Designing a nanobody against an ArsC family reductase

The target is an ArsC family reductase from Burkholderiales.

Target sequence: MLTLHGIPNCDTVKKARAWLAAQAPAAGVDVLFHDFRKQGVPPELLAQAGEALGWERLINRSGTTWRRLDEAERAAVTDAASATALMQAQPSVIRRPLVRWPDGRFSVGFDAADFAARLAR

Starting nanobody sequence: EVQLVESGGGLVQPGRSLTLSCAASGFTISDYIMGWYRQAPGKQRELVAAILDDVANYADSVKGRFTISRDNAKNSIYLQMNSLRPEDTALYYCARLEETWISVVIVWGQGTQVTVSS

Predicted complex (target, then binder):
Amino acid sequence: MLTLHGIPNCDTVKKARAWLAAQAPAAGVDVLFHDFRKQGVPPELLAQAGEALGWERLINRSGTTWRRLDEAERAAVTDAASATALMQAQPSVIRRPLVRWPDGRFSVGFDAADFAARLAR
Amino acid sequence: EVQLVESGGGLVQPGRSLTLSCAASGFTISDYIMGWYRQAPGKQRELVAAILDDVANYADSVKGRFTISRDNAKNSIYLQMNSLRPEDTALYYCARLEETWISVVIVWGQGTQVTVSS
Repeated sequence: MLTLHGIPNCDTVKKARAWLAAQAPAAGVDVLFHDFRKQGVPPELLAQAGEALGWERLINRSGTTWRRLDEAERAAVTDAASATALMQAQPSVIRRPLVRWPDGRFSVGFDAADFAARLAR
Repeated sequence: EVQLVESGGGLVQPGRSLTLSCAASGFTISDYIMGWYRQAPGKQRELVAAILDDVANYADSVKGRFTISRDNAKNSIYLQMNSLRPEDTALYYCARLEETWISVVIVWGQGTQVTVSS
């Protein structure tokens, strides 16, 4: 089971969903989409992804949600716990898509060559 | 009854263009990921392009030459194929890709033949 997490109106998420729906069946991999806005942000997901990638990689500091925070709010994000609190409060700050692969490894973002290599494993 | 009917295939010379069409009935294409696949003689069926809303993916072999599009009002998708090569010779299939909570379910059309040769 591959789980792709994101926000459905995000273009990068749409691209990853279309790519995986088209490619994963031939690889024998089941794909589940998790909509952060409708289904929430599970804290166990953030803990597992943060352990695998580092909590800093989960936050999209280039996005408008991060840039709209005031300086005190940004400065308060100093560890996994404070990052998790922000990501649960404002899911659009999470780098997306966040993918849990069948082997339990994680990735953020979409790159077709990387995804193809991961499906082949 | 869900149906996908491809058209627009034919015999063309290398370097020319074709537009394939796929008319869908029994469902609304805007609710699904839609795609084009192809199967050359003796080969496995392979993805050509897939589209969700206005966002498209392409196989590397067709990037820059092929364009997938959709017309929700006509409940149809299209494949514009430019700069055709003999290697593009295949039976081209329209597909509906449904994400379920268990797996992706694919519904296939009957296919339309594209042959690129001198």

Every structure and binding outcome here is a computed prediction, not a measurement.

Trial 1 changes L to V at position 97, in the binder's CDR3, where leucine rests against target A21 and A22. Set against the starting design, which is the current lead, the variant is predicted to bind far worse. It has no reliable modelled placement on the target. Valine is also hydrophobic, but it is shorter and may fail to reach the two alanines.

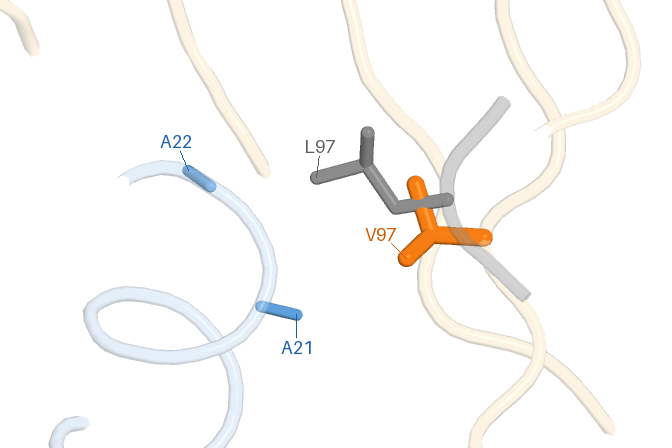
L to V at position 97, with the old side chain gray, the new one orange and target A21 and A22 blue. Only one of the repeated predictions is pictured each time, with dashes for its possible hydrogen bonds; a bond that most other predictions lack is treated as absent in the text.

Trial 2 changes E to Q at position 99 in CDR3, where glutamate forms a salt bridge with target R17. Following this edit, predicted binding is enhanced, and the variant becomes the current lead. Q99 hydrogen bonds to R17 through its own backbone, and the binder shifts. Its I33 moves from target A18 to A21, its V55 and N57 gain target A18 and A22 respectively, and its Y37 loses a hydrogen bond to the A22 backbone. The benefit may come from this new seating more than from the amide itself.

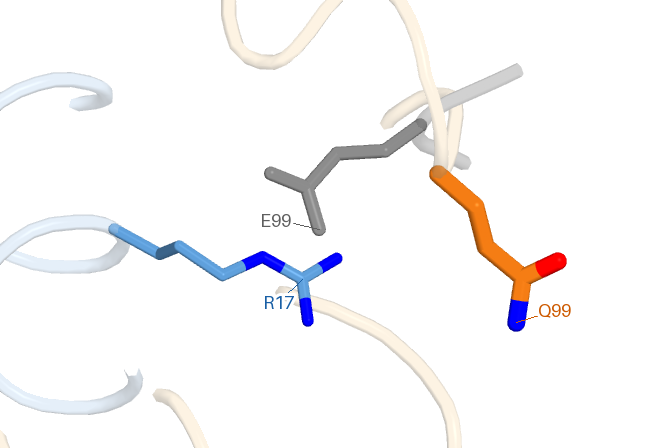
E to Q at position 99 beside target R17, with the earlier binder laid onto the variant's pose.

Trial 3 changes W to E at position 101 in CDR3, where tryptophan lies against target M1, D30, V31 and L32. Predicted binding after the edit is weaker. Glutamate keeps only L32, and the binder's neighbouring T100 loses its own contact with that residue. A small, charged side chain probably cannot replace the broad surface of the ring.

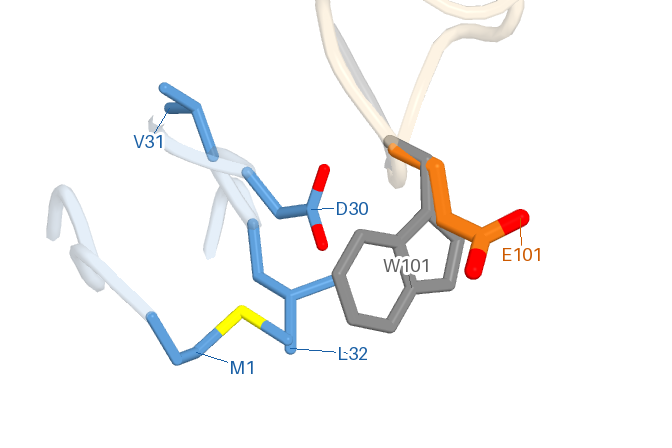
W to E at position 101, with target M1, D30, V31 and L32.

Trial 4 changes L to Q at position 52 in CDR2, where leucine packs against target K14 and R17. In the prediction, the variant underperforms the current lead by a wide margin, and no dependable bound arrangement emerges. Lysine and arginine have hydrocarbon stems beneath their charged tips, and these likely suit leucine better than a polar amide.

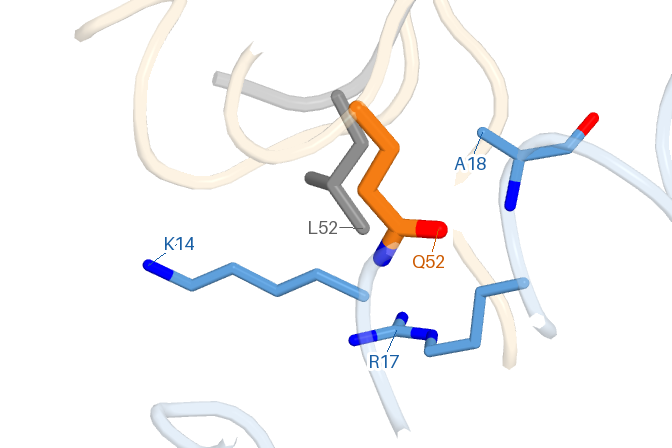
L to Q at position 52, overlaid on the earlier pose with target K14, R17 and A18.

Trial 5 changes Q to Y at position 99, whose backbone hydrogen bonds to target R17. With tyrosine in place, the binder is expected to bind much more loosely. Its position on the target becomes uncertain, perhaps because the bulky ring is hard to accommodate beside the target helix.

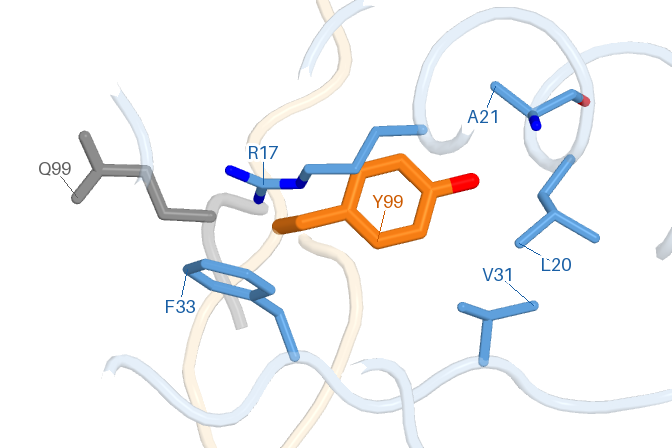
Q to Y at position 99, with target R17, L20, A21, V31 and F33.

Trial 6 changes L to D at position 97, where leucine now only grazes target A21. Carrying aspartate, the binder is predicted to attach far less firmly, and it cannot be placed with confidence. A likely cost is burying a charge beside alanine, whose methyl group offers nothing to replace the lost water.

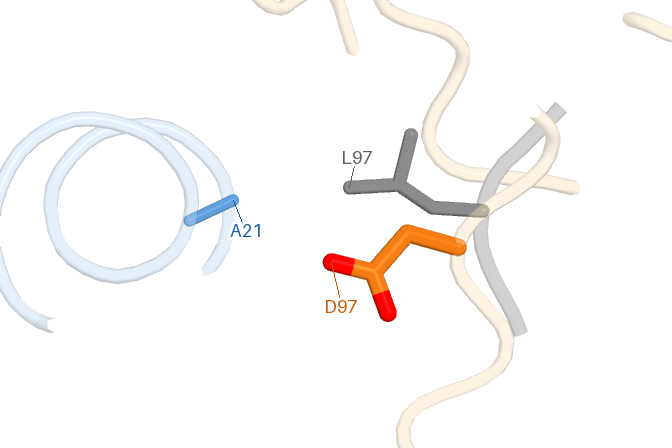
L to D at position 97, beside target A21.

Trial 7 changes A to K at position 50 in CDR2, where alanine lightly contacts target A18 and A21. Compared with the current lead, the variant's computed binding is far inferior. No convincing complex forms in the model. A light contact need not mean spare room, and a long, charged lysine probably crowds the helix.

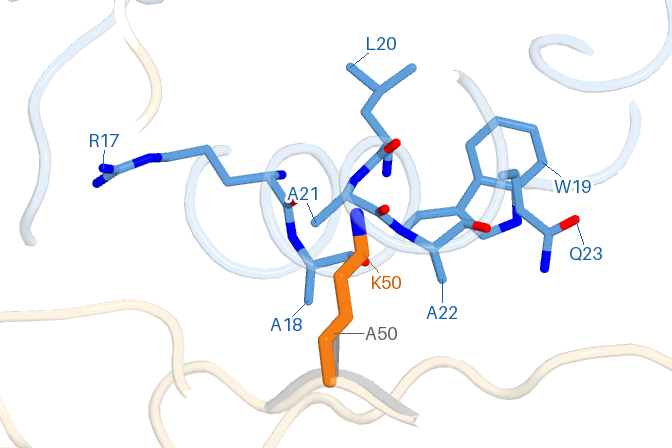
A to K at position 50, overlaid on the earlier pose with target R17 through Q23.

Trial 8 changes N to V at position 57 in CDR2, where asparagine touches target W19 and A22 and hydrogen bonds to Q23. Following the edit, predicted binding is enhanced, and this variant becomes the current lead. Valine sits against target K15, A18 and W19. The pose shifts, bringing binder I33 and A50 onto target A18 and restoring the bond from binder Y37 to the target A22 backbone. Compact hydrophobic packing appears to outweigh the hydrogen bonds to Q23 lost by binder positions 57 and 58.

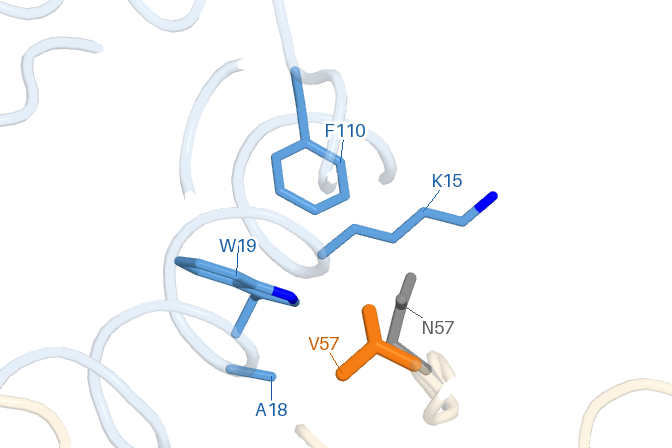
N to V at position 57 near target K15, A18, W19 and F110, with the earlier binder laid onto the variant's pose.

Trial 9 changes L to G at position 52, where leucine still leans on target K14 and R17. Modelled binding after the edit is much weaker, with no trustworthy pose. Glycine removes the side chain and makes the backbone more flexible. Together with the glutamine result, this suggests that the position needs hydrophobic bulk.

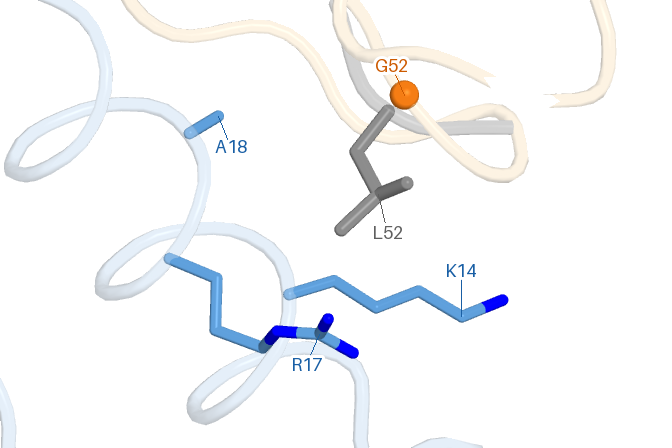
L to G at position 52, overlaid on the earlier pose with target K14, R17 and A18.

Trial 10 changes W to L at position 101, where tryptophan now just brushes target V31 and L32. The variant is predicted to underperform the current lead. Leucine brushes the same residues, so the contacts do not explain the loss.

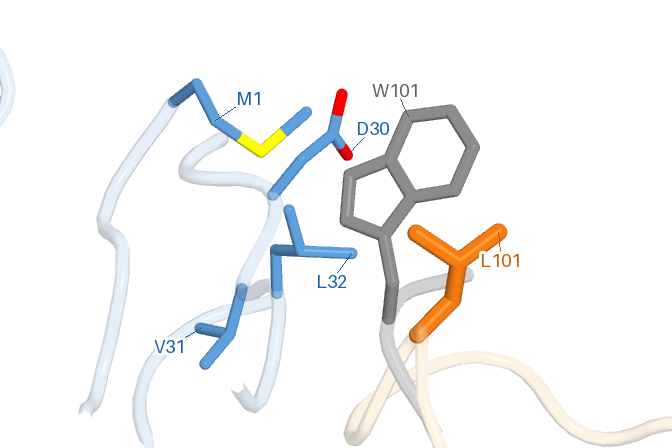
W to L at position 101, with target M1, D30, V31 and L32.

Trial 11 changes W to Y at position 101, starting from the same light contacts with target V31 and L32. With tyrosine there, the binder is expected to bind more loosely. Y101 and binder T100 press against target L32, and T100 forms a backbone hydrogen bond with target F33. However, the binder shifts, losing the packing of its I33 and A50 on target A18 and the bond from its Y37 to target A22. The gains at the edge seem not to repay the losses on the helix.

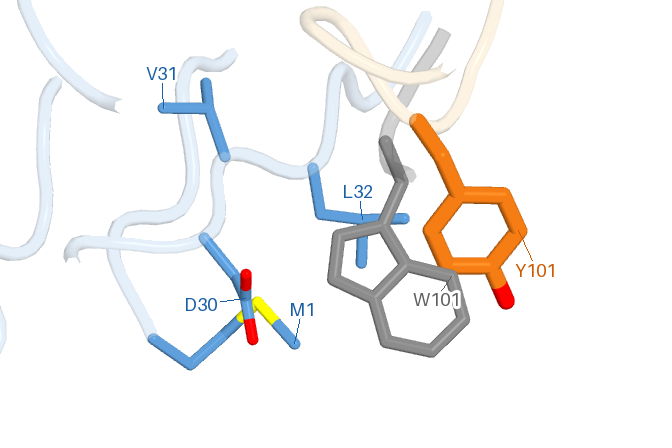
W to Y at position 101, with target M1, D30, V31 and L32.

Trial 12 changes V to L at position 57, where valine contacts target K15, A18 and W19. Carrying leucine, the binder is predicted to attach much less firmly. Leucine keeps A18 and W19 but loses K15, and binder A50 and L52 lose target A18 and R17 respectively, although binder V104 gains packing. Hydrophobicity alone is apparently not enough here, and valine's shorter shape probably fits better.

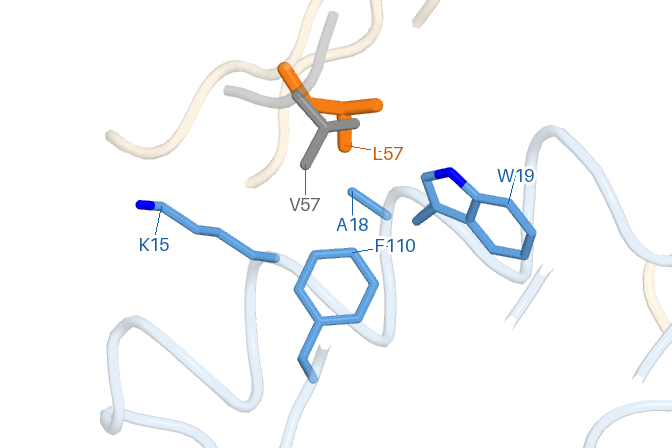
V to L at position 57, with target K15, A18, W19 and F110.

Trial 13 changes V to E at position 55 in CDR2, where valine lies against target D11, K14 and K15. Set against the current lead, the variant has inferior predicted binding. Glutamate keeps those contacts and adds a salt bridge with K15, but it also brings negative charge close to D11. That repulsion, with the cost of partly burying a charge, may exceed what the bridge provides.

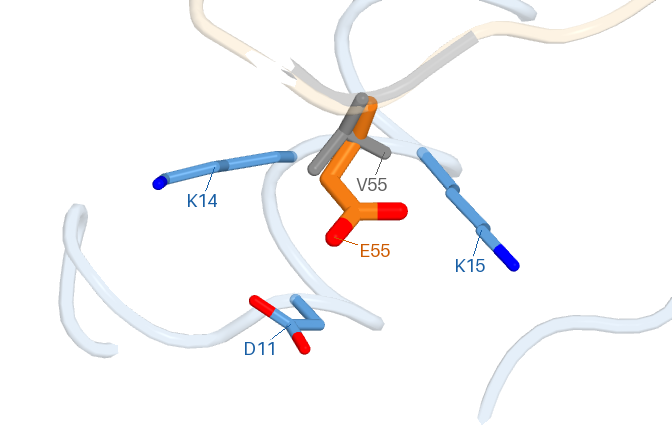
V to E at position 55, with target D11, K14 and K15.

Trial 14 changes Q to E at position 99, where glutamine now makes only marginal contact with target R17. Following this return to the starting residue, predicted binding is enhanced, and the variant becomes the current lead. The salt bridge with R17 returns and binder V104 settles against target A21 and P25, while binder I33 and A50 give up some packing. Glutamine is favored alongside binder N57 and glutamate alongside V57, so the preference at position 99 likely depends on how the rest of the binder sits.

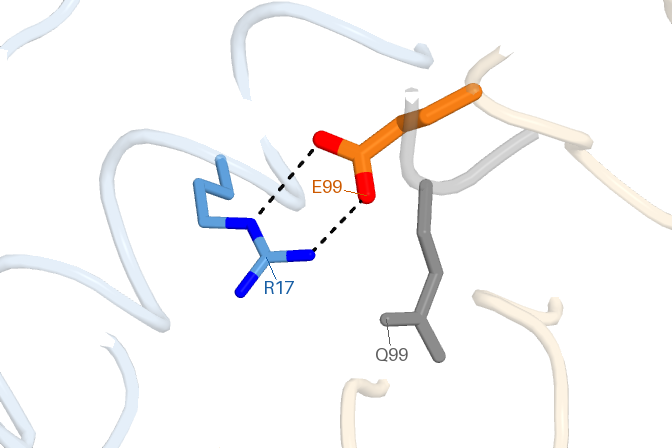
Q to E at position 99, beside target R17.

Trial 15 changes L to P at position 97, where leucine packs against target A21 and A22. Computed binding after the edit is far weaker. Proline scarcely reaches A21. Binder I33 and W101 gain contacts, but binder V104 leaves target A21 and P25, and binder D54 loses a salt bridge with target K14. Like valine and aspartate, proline probably lacks leucine's hydrophobic reach, and it may also distort the base of CDR3.

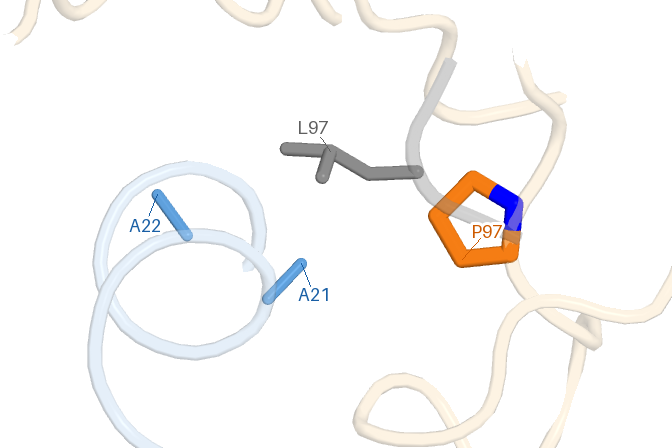
L to P at position 97, with target A21 and A22.

Trial 16 changes I to N at position 102 in CDR3, where isoleucine only skims target D30. The variant roughly matches the current lead in predicted binding and is not carried forward. Asparagine makes faint contacts with target M1, D30 and V31, suggesting that neither side chain contributes much.

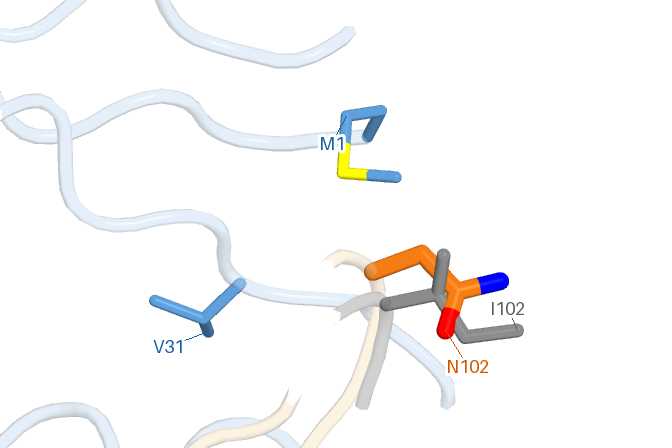
I to N at position 102, with target M1 and V31.

Trial 17 changes V to F at position 104 in CDR3, where valine rests on target A21 and P25. With phenylalanine in place, the binder is expected to bind more loosely. The ring finds no consistent contact with the target, although binder E99 gains packing on target R17. Phenylalanine is probably too large for the spot that valine occupies.

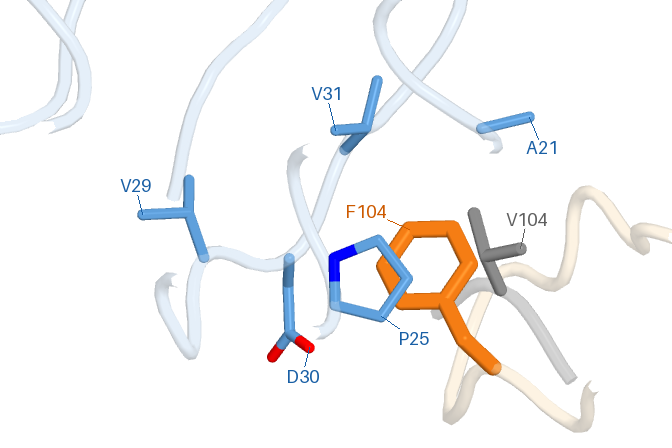
V to F at position 104, with target A21, P25, V29, D30 and V31.

Trial 18 changes V to M at position 104, again replacing the valine that meets target A21 and P25. Carrying methionine, the binder is predicted to attach less firmly. Methionine keeps P25 but loses A21. Both replacements tried here are hydrophobic and larger than valine, which suggests that a compact shape matters.

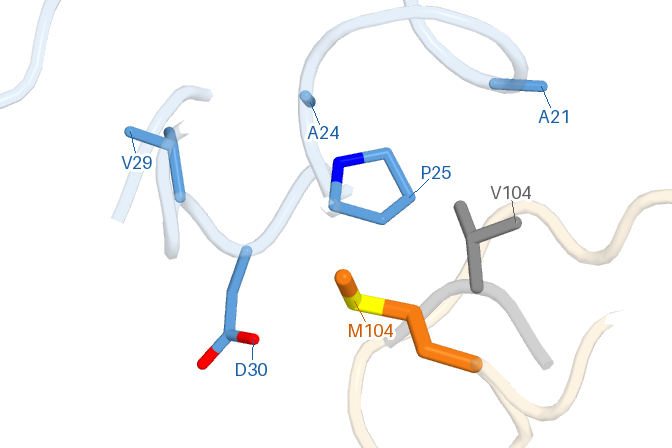
V to M at position 104, with target A21, A24, P25, V29 and D30.

Trial 19 changes S to N at position 103 in CDR3, where serine is in slight contact with target D30. Compared with the current lead, predicted binding is about the same, so serine stays. Asparagine only grazes target D30 and V31, consistent with a position on the fringe of the interface.

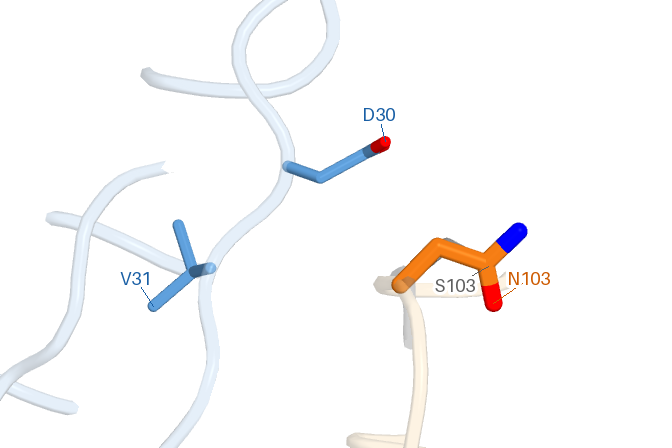
S to N at position 103, with target D30 and V31.

The best design overall is the lead from trial 14: EVQLVESGGGLVQPGRSLTLSCAASGFTISDYIMGWYRQAPGKQRELVAAILDDVAVYADSVKGRFTISRDNAKNSIYLQMNSLRPEDTALYYCARLEETWISVVIVWGQGTQVTVSS

Because position 99 returns to glutamate, this design differs from the start only by N to V at position 57. With that single edit, it is predicted to bind far better than the start, and its interface is modelled with confidence.

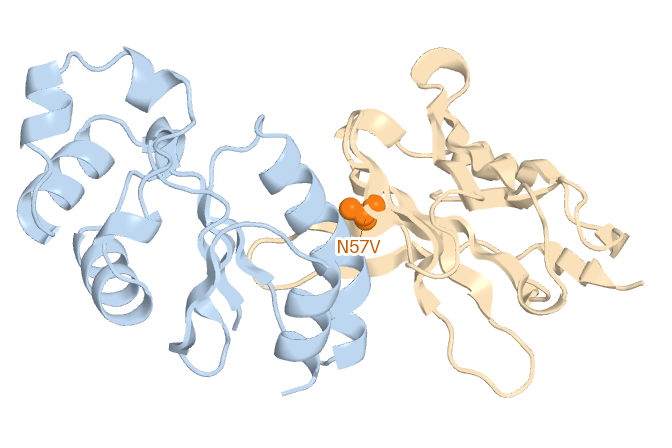
The whole final complex, with the target pale blue, the binder pale orange and the side chain that differs from the start as orange spheres.

The predictions favor a binder that lays closely fitted hydrophobic side chains along the target's helical surface from D11 to P25. They favor valine at binder position 57, against target K15, A18, W19 and F110, and also at position 55, against target D11, K14 and K15, and at position 104, against target A21 and P25. Leucine is preferred at position 52, across target K14 and R17, and at position 97, over target A21 and A22. Binder I33, Y37, L47 and I106 add packing, and Y37 hydrogen bonds to the target backbone, though none of these is tested by an edit.

Around this core, the favored design pairs binder D53 and D54 with target K14, and binder E99 with target R17. Of these acids, only E99 is tested, and it is preferred over glutamine when position 57 is valine. Tryptophan at binder position 101 fares better than every replacement tried, even when its contacts are light, while positions 102 and 103 each tolerate asparagine.

The predictions disfavor larger side chains at binder positions 50, 57 and 104, tyrosine at 99, shorter or polar replacements for the leucines at 52 and 97, and a negative charge at 55 beside target D11. On this target, they reward the size and shape of a hydrophobic side chain more consistently than an added hydrogen bond or salt bridge.